Designing a nanobody against the polyketide synthase PpsA

A tryptophan sits on a helix at this binding site, its broad ring surrounded by both hydrophobic and acidic neighbors. It belongs to the target, phthiocerol synthesis polyketide synthase type I PpsA from Cyanophyceae, of which this sequence may be a single domain. The binder is a 125-residue nanobody.

Target sequence: MSREKIEQWLTDRLASLLGVDREDIDLEKSIFTYGLDSSVALSLTGELEAMLGLELDPILFWEYPKISELSEYLVAELAQK

Starting nanobody: QVQLVESGGGVVQPGRSLRLSCAASGSIFGMVIMGWYRQAPGKQRELVASISLSTGRINYADSVKGRFTISRDNSKNTMYLQMNSLKPEDTAVYYCYALLVEYEGGRIVNMLDYWGQGTQVTVSS

Predicted structure:
């Protein structure tokens, strides 16, 4: 799974879940700018785990709050799988 | 059951500094994030700064980076926000925030958000 595919997936899912236009999402801005809350974070983590075959903690969104940073982290985790 | 009590808000002139404090008490087991949010009139609440208690990672909103510093005193369960070079745009109610997690079988199965009551910061001449 490429970083670009993860970024695209996160952008699409965040746009849908948070009610934001995909065109307004900036990979280098904090996801909290778009209204992320703990409920969405927990749900989205479950989707990421299913898609990537990883165990993930939802606190990742606070630790890597930009889509670019989070995607880089996830690619690194996949390489260690 | 976590209680969060903020202090340190007030009215200041542009360019001045304020320091906010947030004391956490009660059942703090499972606390993984502490942070500051703010809400200006007519705007959505936004994350200003956060600390991961798991990793020590600190994140700031772009609008405050280089001017605000979040810190924590582990011995007193107290978090601080040092706000330097304040601007009228920083005017808002500032809320202390804590995120707690519940584990089952080594996995996070629930997240609990706790909020302080808020402290007003007003930056004007």
């Amino acid at each position: 799974m490429s970083r670009e595919k993860i970024e695209q997936w996160l952008t699409d899912r965040l746009a849908s879940l948070l009610g934001v236009d995909r065109e307004d999402i900036d990979l280098e801005k904090s996801i909290f700018t778009y209204g992320l809350d703990s409920s969405v974070a927990l749900s989205l983590t479950g989707e990421l785990e299913a898609m990537l075959g990883l165990e993930l903690d939802p606190i990742l969104f606070w630790e890597y709050p930009k889509i670019s940073e989070l995607s880089e982290y996830l690619v690194a985790e996949l390489a260690q799988k | 059951q976590v209680q969060l009590v903020e202090s340190g808000g007030g009215v200041v002139q542009p360019g001045r500094s304020l320091r906010l404090s947030c004391a956490a008490s009660g059942s703090i087991f499972g606390m993984v994030i502490m942070g500051w949010y703010r809400q200006a009139p007519g705007k959505q609440r936004e994350l200003v700064a956060s600390i991961s208690l798991s990793t020590g990672r600190i994140n700031y909103a772009d609008s405050v980076k280089g001017r605000f510093t979040i810190s924590r005193d582990n011995s007193k369960n107290t978090m601080y926000l040092q706000m330097n070079s304040l601007k009228p745009e920083d005017t808002a109610v500032y809320y202390c925030y804590a995120l707690l997690v519940e584990y089952e079988g080594g996995r996070i199965v629930n997240m609990l958000d706790y909020w302080g009551q808020g402290t007003q910061v007003t930056v004007s001449s």

Every structure here is a model, and every verdict on binding is computed from it rather than measured. Numbering runs sequentially along each chain, without an antibody scheme.

The tryptophan is target W62, and the starting nanobody meets it with I33 in CDR1 and L99 and M111 in CDR3. CDR2 gathers around target E63. Below, target residues are labelled as such, and all others are the nanobody's. Each variant is built on, and compared with, the best design so far, called the working design.

1. Is there any binding penalty from R57->G/I108->M? Result: Yes, the model predicts a penalty. In CDR2, R57 hydrogen-bonds to the backbone of target E63 and lies against target E63 and Y64, whereas glycine keeps no stable contact. In CDR3, M108 still touches target P58 and adds target L42. The emptied position 57 is the likelier cost, and the starting design stays.

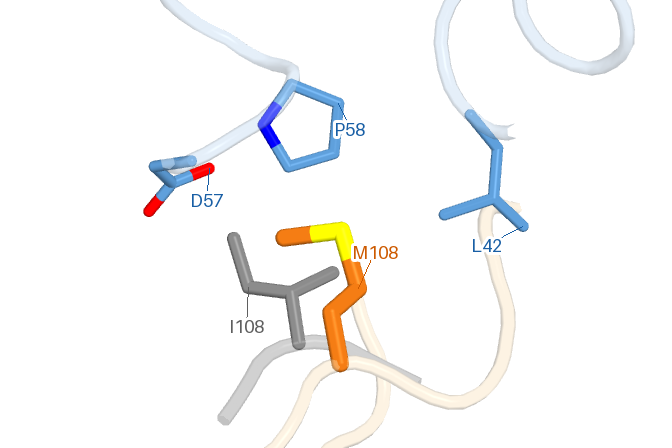
Close-up of I108->M by target L42, D57 and P58, with the old side chain gray, the new one orange and target residues blue. In every panel, a dashed line is a polar contact in that particular model; the text counts only contacts that most of the models share.

2. Does R57->M/M111->L damage binding to the target? Result: It doesn't; predicted binding improves, and this becomes the working design. M57 gives up arginine's hydrogen bond but still rests on target E63 and Y64, so a long, uncharged chain seems sufficient. L111 keeps target S38, L42 and P58 while losing target W62. The contacts shrink, so they do not explain the gain.

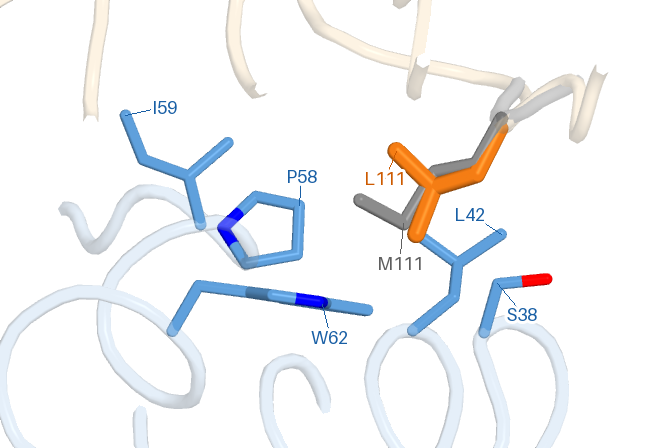
M111->L among target S38, L42, P58 and W62.

3. Does the V32->L/N59->Q/L99->I variant enhance binding? Result: No, it sharply reduces predicted binding and is dropped. L32 still meets target I59, and I99 still meets target W62. In CDR2, however, N59 hydrogen-bonds to the backbone of target W62 and E63, and the longer glutamine keeps only the latter bond. L111 also loses target L42. Such modest chemical changes may matter because the fit depends on length and branching.

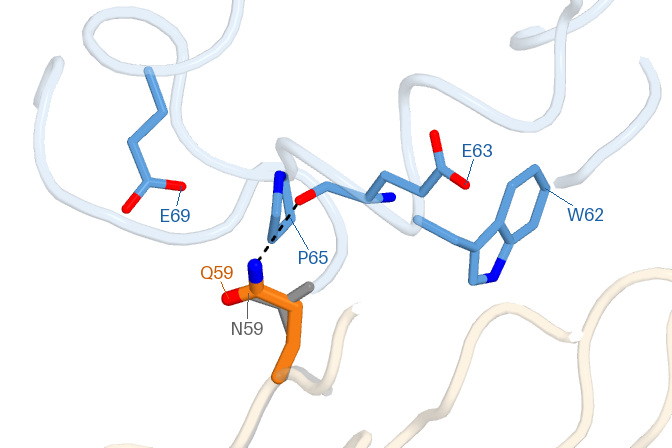
N59->Q beside target W62, E63 and P65.

4. Any binding penalty from S54->R/I108->V? Result: None is predicted, and no bonus either. In CDR2, S54 only grazes the target, while arginine reaches far enough to form a salt bridge with target D57 and lean on target I59. V108 keeps the contact with target P58. An attractive new charge pair does not guarantee a net gain, and the working design is unchanged.

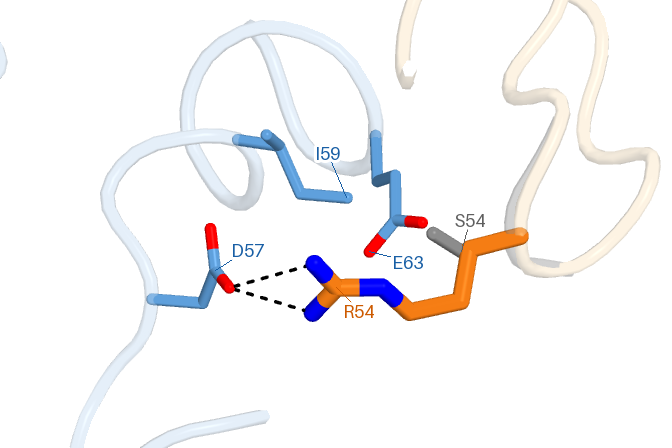
S54->R near target D57, I59 and E63.

5. Does S50->K/S54->N/N59->D/L99->Y damage binding? Result: It does; predicted binding suffers badly, and the variant is discarded. The model cannot place the nanobody reliably, so we can reason only from the old contacts. S50 and L99 both lie near target W62, where larger side chains may not fit. Aspartate at 59 also lacks the amide with which asparagine can donate hydrogen bonds to the target backbone.

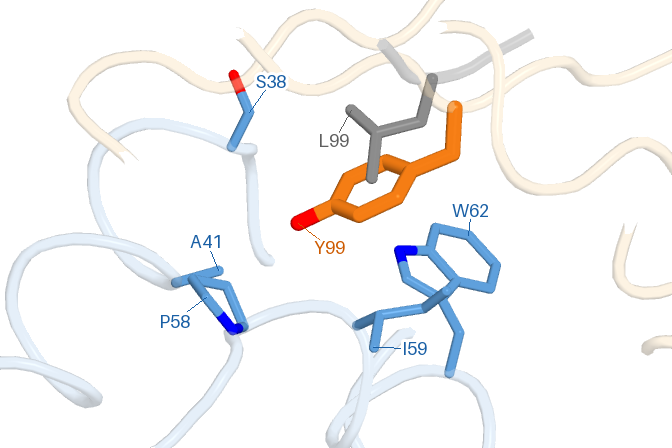
L99->Y with target S38, P58, I59 and W62.

6. Does the M34->I/S54->R/T55->S/I108->V variant enhance binding? Result: Yes, it enhances predicted binding and becomes the working design. R54 again pairs with target D57, and V108 stays on target P58. S55 keeps threonine's hydrogen bond to target E63 without its packing, and Y37 gains a hydrogen bond to target W62. Comparison with variant 4 points to M34->I, T55->S or both as the difference. Since I34 has no lasting target contact, any effect it has is presumably indirect.

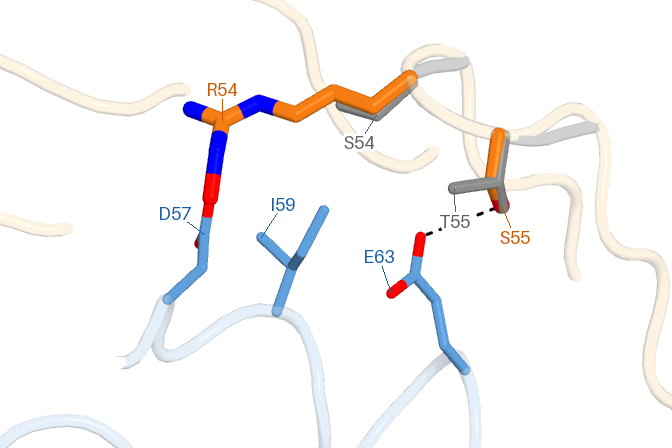
S54->R and T55->S facing target D57, I59 and E63.

7. Is a binding penalty attached to R54->F/L99->F? Result: Yes, a heavy one is predicted, and neither substitution is kept. No dependable complex emerges. Phenylalanine at 54 cannot form a salt bridge with target D57. At 99 it preserves leucine's hydrophobic character, but a flat, rigid ring may sit poorly against target W62.

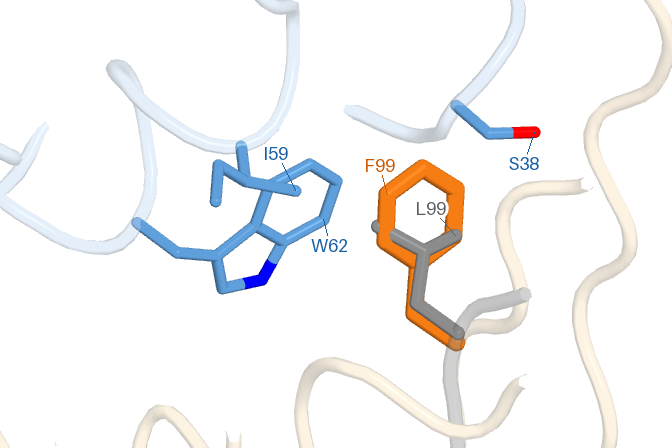
L99->F alongside target S38, I59 and W62.

8. Does Y97->V/L99->S/D113->G harm binding to the target? Result: It does; modelled binding falls steeply, and the working design stands. The nanobody's position becomes uncertain. Previously, Y97 and L99 lie against target W62 and D113 hydrogen-bonds to target S38. Shrinking all three CDR3 side chains plausibly uncovers the tryptophan while removing a polar anchor.

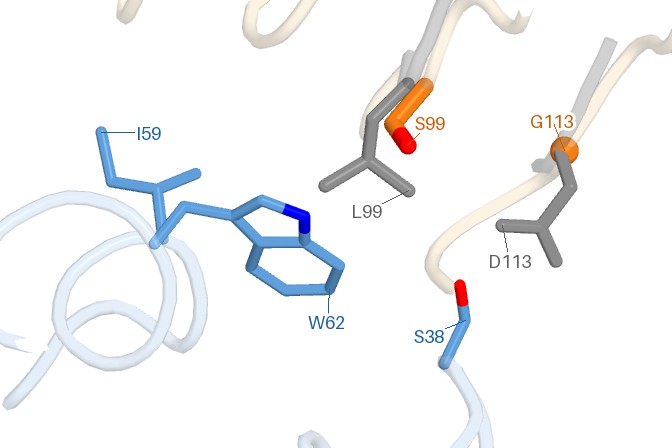
L99->S and D113->G near target S38, I59 and W62.

9. Does the S50->N/S55->A/Y97->L/L99->G variant strengthen binding? Result: No, predicted binding is far weaker, so it is set aside. Here too the model settles on no trustworthy arrangement. Alanine lacks the hydroxyl that S55 offers target E63, and glycine leaves no side chain at 99 to cover target W62. The changes at 50 and 97 also border that ring, so the blame cannot be apportioned.

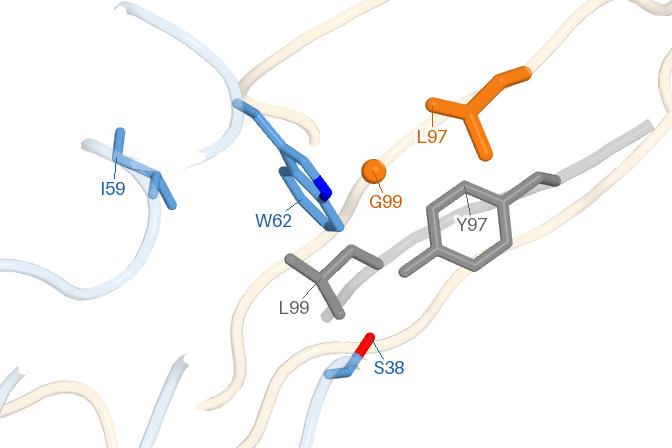
L99->G and Y97->L around target W62, with target S38 and I59 also drawn.

10. Any penalty from L99->W/V108->S? Result: Yes, a large predicted penalty, and the variant is rejected. W99 touches target S38 and A41 as well as target W62, while S108 only brushes target L56 and P58. Y37 loses its hydrogen bond to target W62, and framework D62 loses a salt bridge with target K66. The bulky ring may be shifting the whole nanobody, though the lost hydrophobic contact at 108 could also contribute.

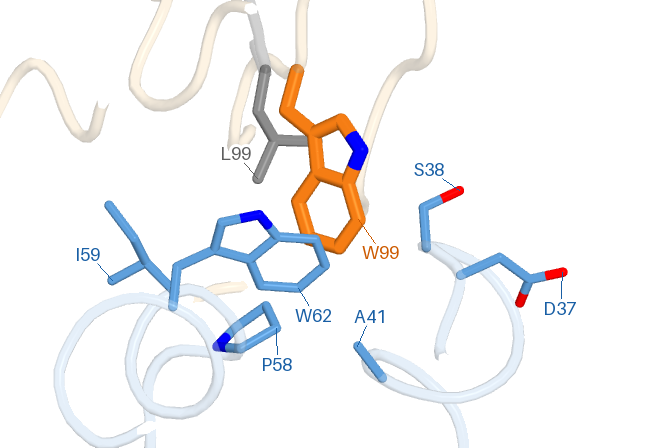
L99->W among target S38, A41 and W62.

11. Does R54->F/D113->E damage binding? Result: It does; computed binding suffers greatly, and the pair is left behind. F54 lies on target D57 and I59 without a salt bridge, and E113 touches target S38 without aspartate's hydrogen bond. L111 trades target P58 for target W62, V108 gains target L42, and Y97 gains a hydrogen bond to target W62. These additions apparently cannot repay the polar interactions lost.

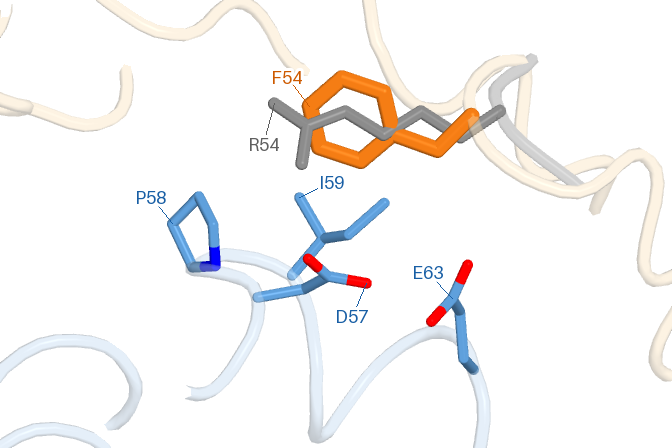
R54->F beside target D57, I59 and E63.

12. Does the I33->R/S50->R/L111->Y variant enhance binding? Result: No, it greatly reduces predicted binding and goes no further. The model offers no credible placement. I33 had covered target I59 and W62, and S50 had sat at the edge of that tryptophan. Although the target is acidic, arginines here probably push bulk and charge into a hydrophobic patch. Tyrosine may likewise crowd L111's place by target S38, L42 and P58.

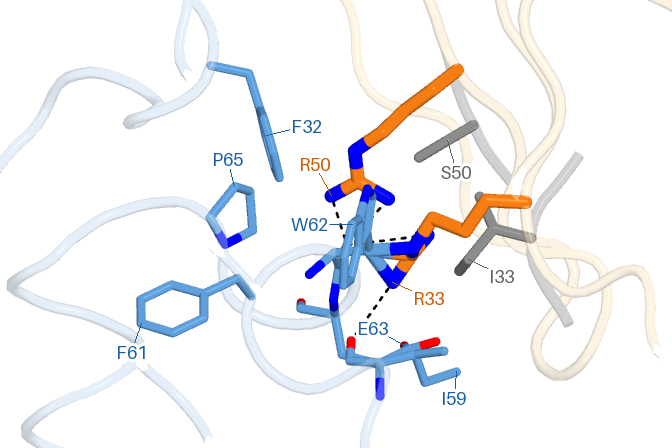
I33->R and S50->R near target I59, W62 and E63.

13. Does I33->V/S55->T carry a binding penalty? Result: Yes, the prediction is weaker, so I33 and S55 remain. V33 still touches target I59 and W62, T55 still hydrogen-bonds to target E63, and R54 even adds a salt bridge to that glutamate. The contacts do not account for the decline. Valine may fill the space less fully, or threonine may fit less well than serine, which would agree with variant 6.

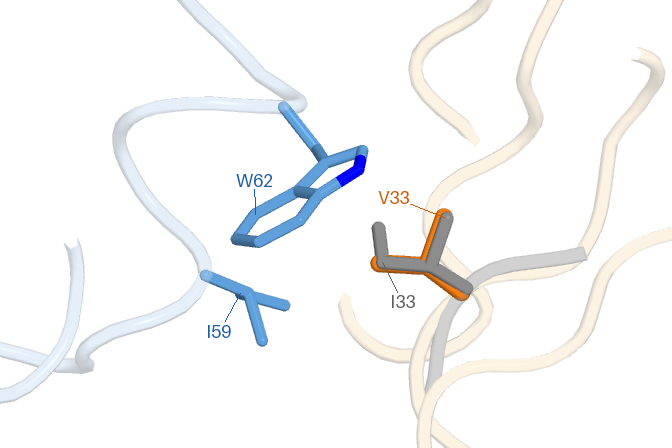
I33->V against target I59 and W62.

14. Does M57->W/Y97->V/L99->Q/L111->G hurt binding? Result: It does; predicted binding drops drastically, and nothing is carried forward. The modelled complex is too uncertain to give new contacts. Valine and glutamine replace the residues covering target W62 with a smaller and a more polar one, and glycine removes the leucine by target L42 and P58. Losing so much hydrophobic surface is a likely cause, whatever W57 does near target Y64.

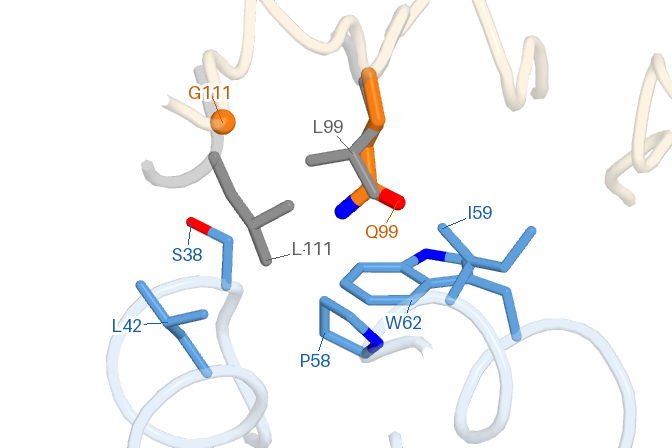
L99->Q and L111->G, overlaid on the earlier design's pose, with target S38, L42, P58 and W62.

15. Does the V32->A/M57->R variant enhance binding? Result: No, predicted binding is essentially unaltered, and the working design is retained. A32 still reaches target I59. R57 restores the hydrogen bond to the backbone of target E63 and, like methionine, packs against target E63 and Y64. Unless the two substitutions offset each other, that packing seems to matter more than the bond.

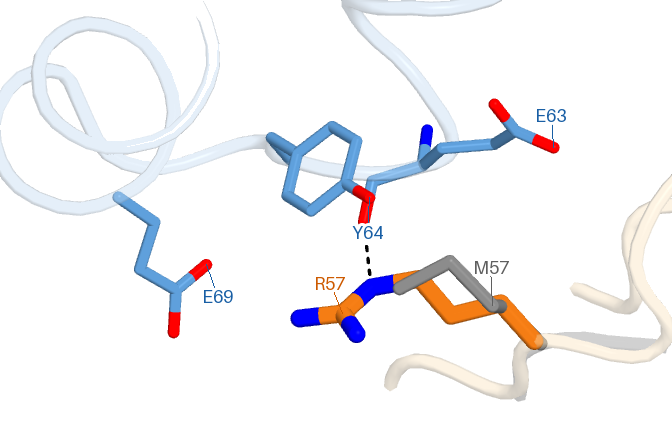
M57->R next to target E63 and Y64.

16. Any binding penalty from L100->F/V101->A/Y103->R? Result: None; the model predicts a bonus, and this becomes the working design. In CDR3, Y103 has no persistent target contact, but R103 forms a salt bridge with target D57. R54 now bridges to target E63 as well as D57, and R107 pairs with target E49. Better charge matching is a plausible reason, although F100 and A101, which make no firm target contact, may help by shaping the loop.

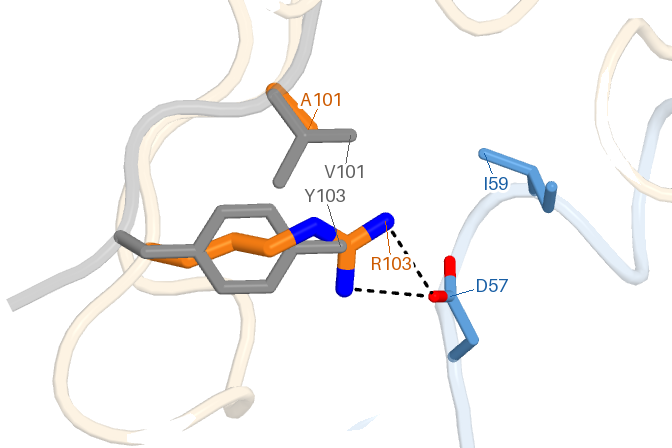
Y103->R and V101->A near target D57 and I59.

17. Does V32->K/R54->V/N110->S/D113->E damage binding? Result: It does; predicted binding suffers, and the variant is not adopted. V54 keeps target I59 but forfeits arginine's salt bridges with target D57 and E63. K32 still contacts target I59, S110 skims target L42 as asparagine did, and E113 this time keeps the hydrogen bond to target S38. The missing charge at 54 is the most visible candidate.

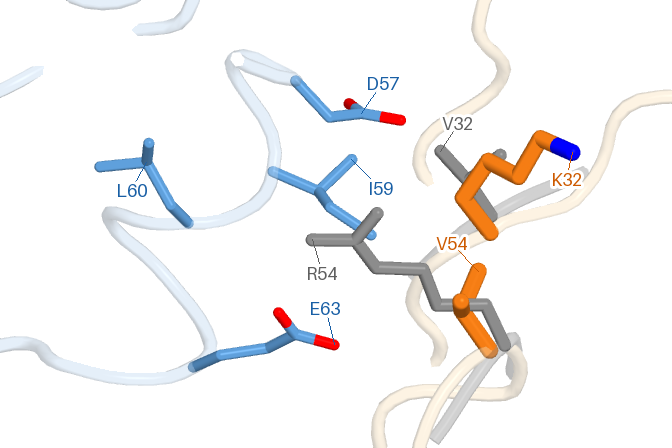
R54->V and V32->K by target D57, I59 and E63.

18. Does the V32->A/V108->T/N110->A variant enhance binding? Result: No, computed binding stays about level, and the working design holds. T108 remains on target P58 and adds a hydrogen bond to target D57, while R54 loses its salt bridge to that aspartate, perhaps an even exchange. A32 keeps target I59, and position 110 still makes only glancing contact with target L42.

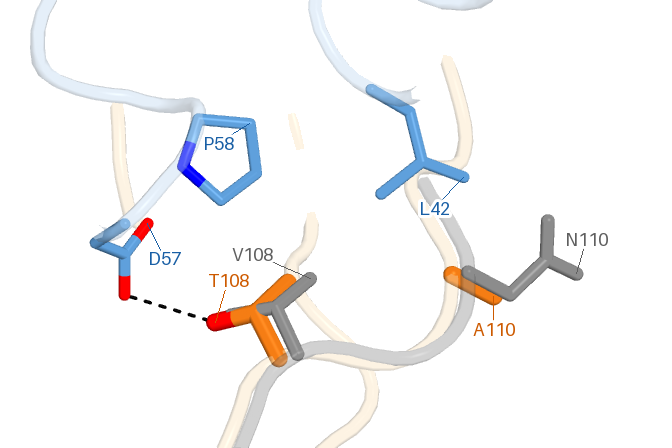
V108->T and N110->A near target L42, D57 and P58.

The best design overall is variant 16, which has a confidently modelled interface and is predicted to bind far better than the start. It carries M34->I/S54->R/T55->S/R57->M/L100->F/V101->A/Y103->R/I108->V/M111->L.

Final nanobody: QVQLVESGGGVVQPGRSLRLSCAASGSIFGMVIIGWYRQAPGKQRELVASISLRSGMINYADSVKGRFTISRDNSKNTMYLQMNSLKPEDTAVYYCYALFAEREGGRVVNLLDYWGQGTQVTVSS

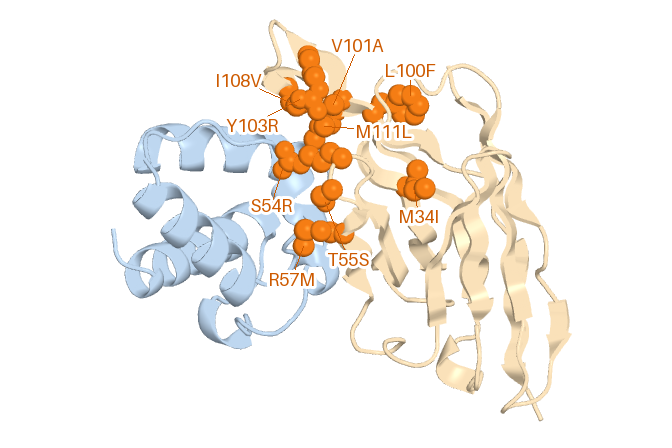
The whole final complex, with the target pale blue, the nanobody pale orange and side chains that differ from the start as orange spheres.

What, then, does this target want? At the center, the predictions favor medium-sized aliphatic side chains: I33 and L99 against target W62, and V108 and L111 against target P58. Every variant that replaces L99 fares far worse, although each carries other substitutions too.

Around that center, they favor arginines at 54, 103 and 107, facing target D57, E63 and E49. They also favor short hydrogen-bonding side chains: S52 and S55 for target E63, N59 for the backbone of target W62 and E63, and D113 for target S38. Position 57 appears to need a long chain, methionine or arginine, across target E63 and Y64. The framework contributes L47 on target F32 and D62 opposite target K66, while positions 32 and 110 seem to tolerate alanine.

The models argue against crowding target W62 with new rings or charges, stripping away its hydrophobic cover, or trading R54 for a nonpolar residue. Because the substitutions always come in groups, these are patterns across variants, and no single position's contribution is isolated.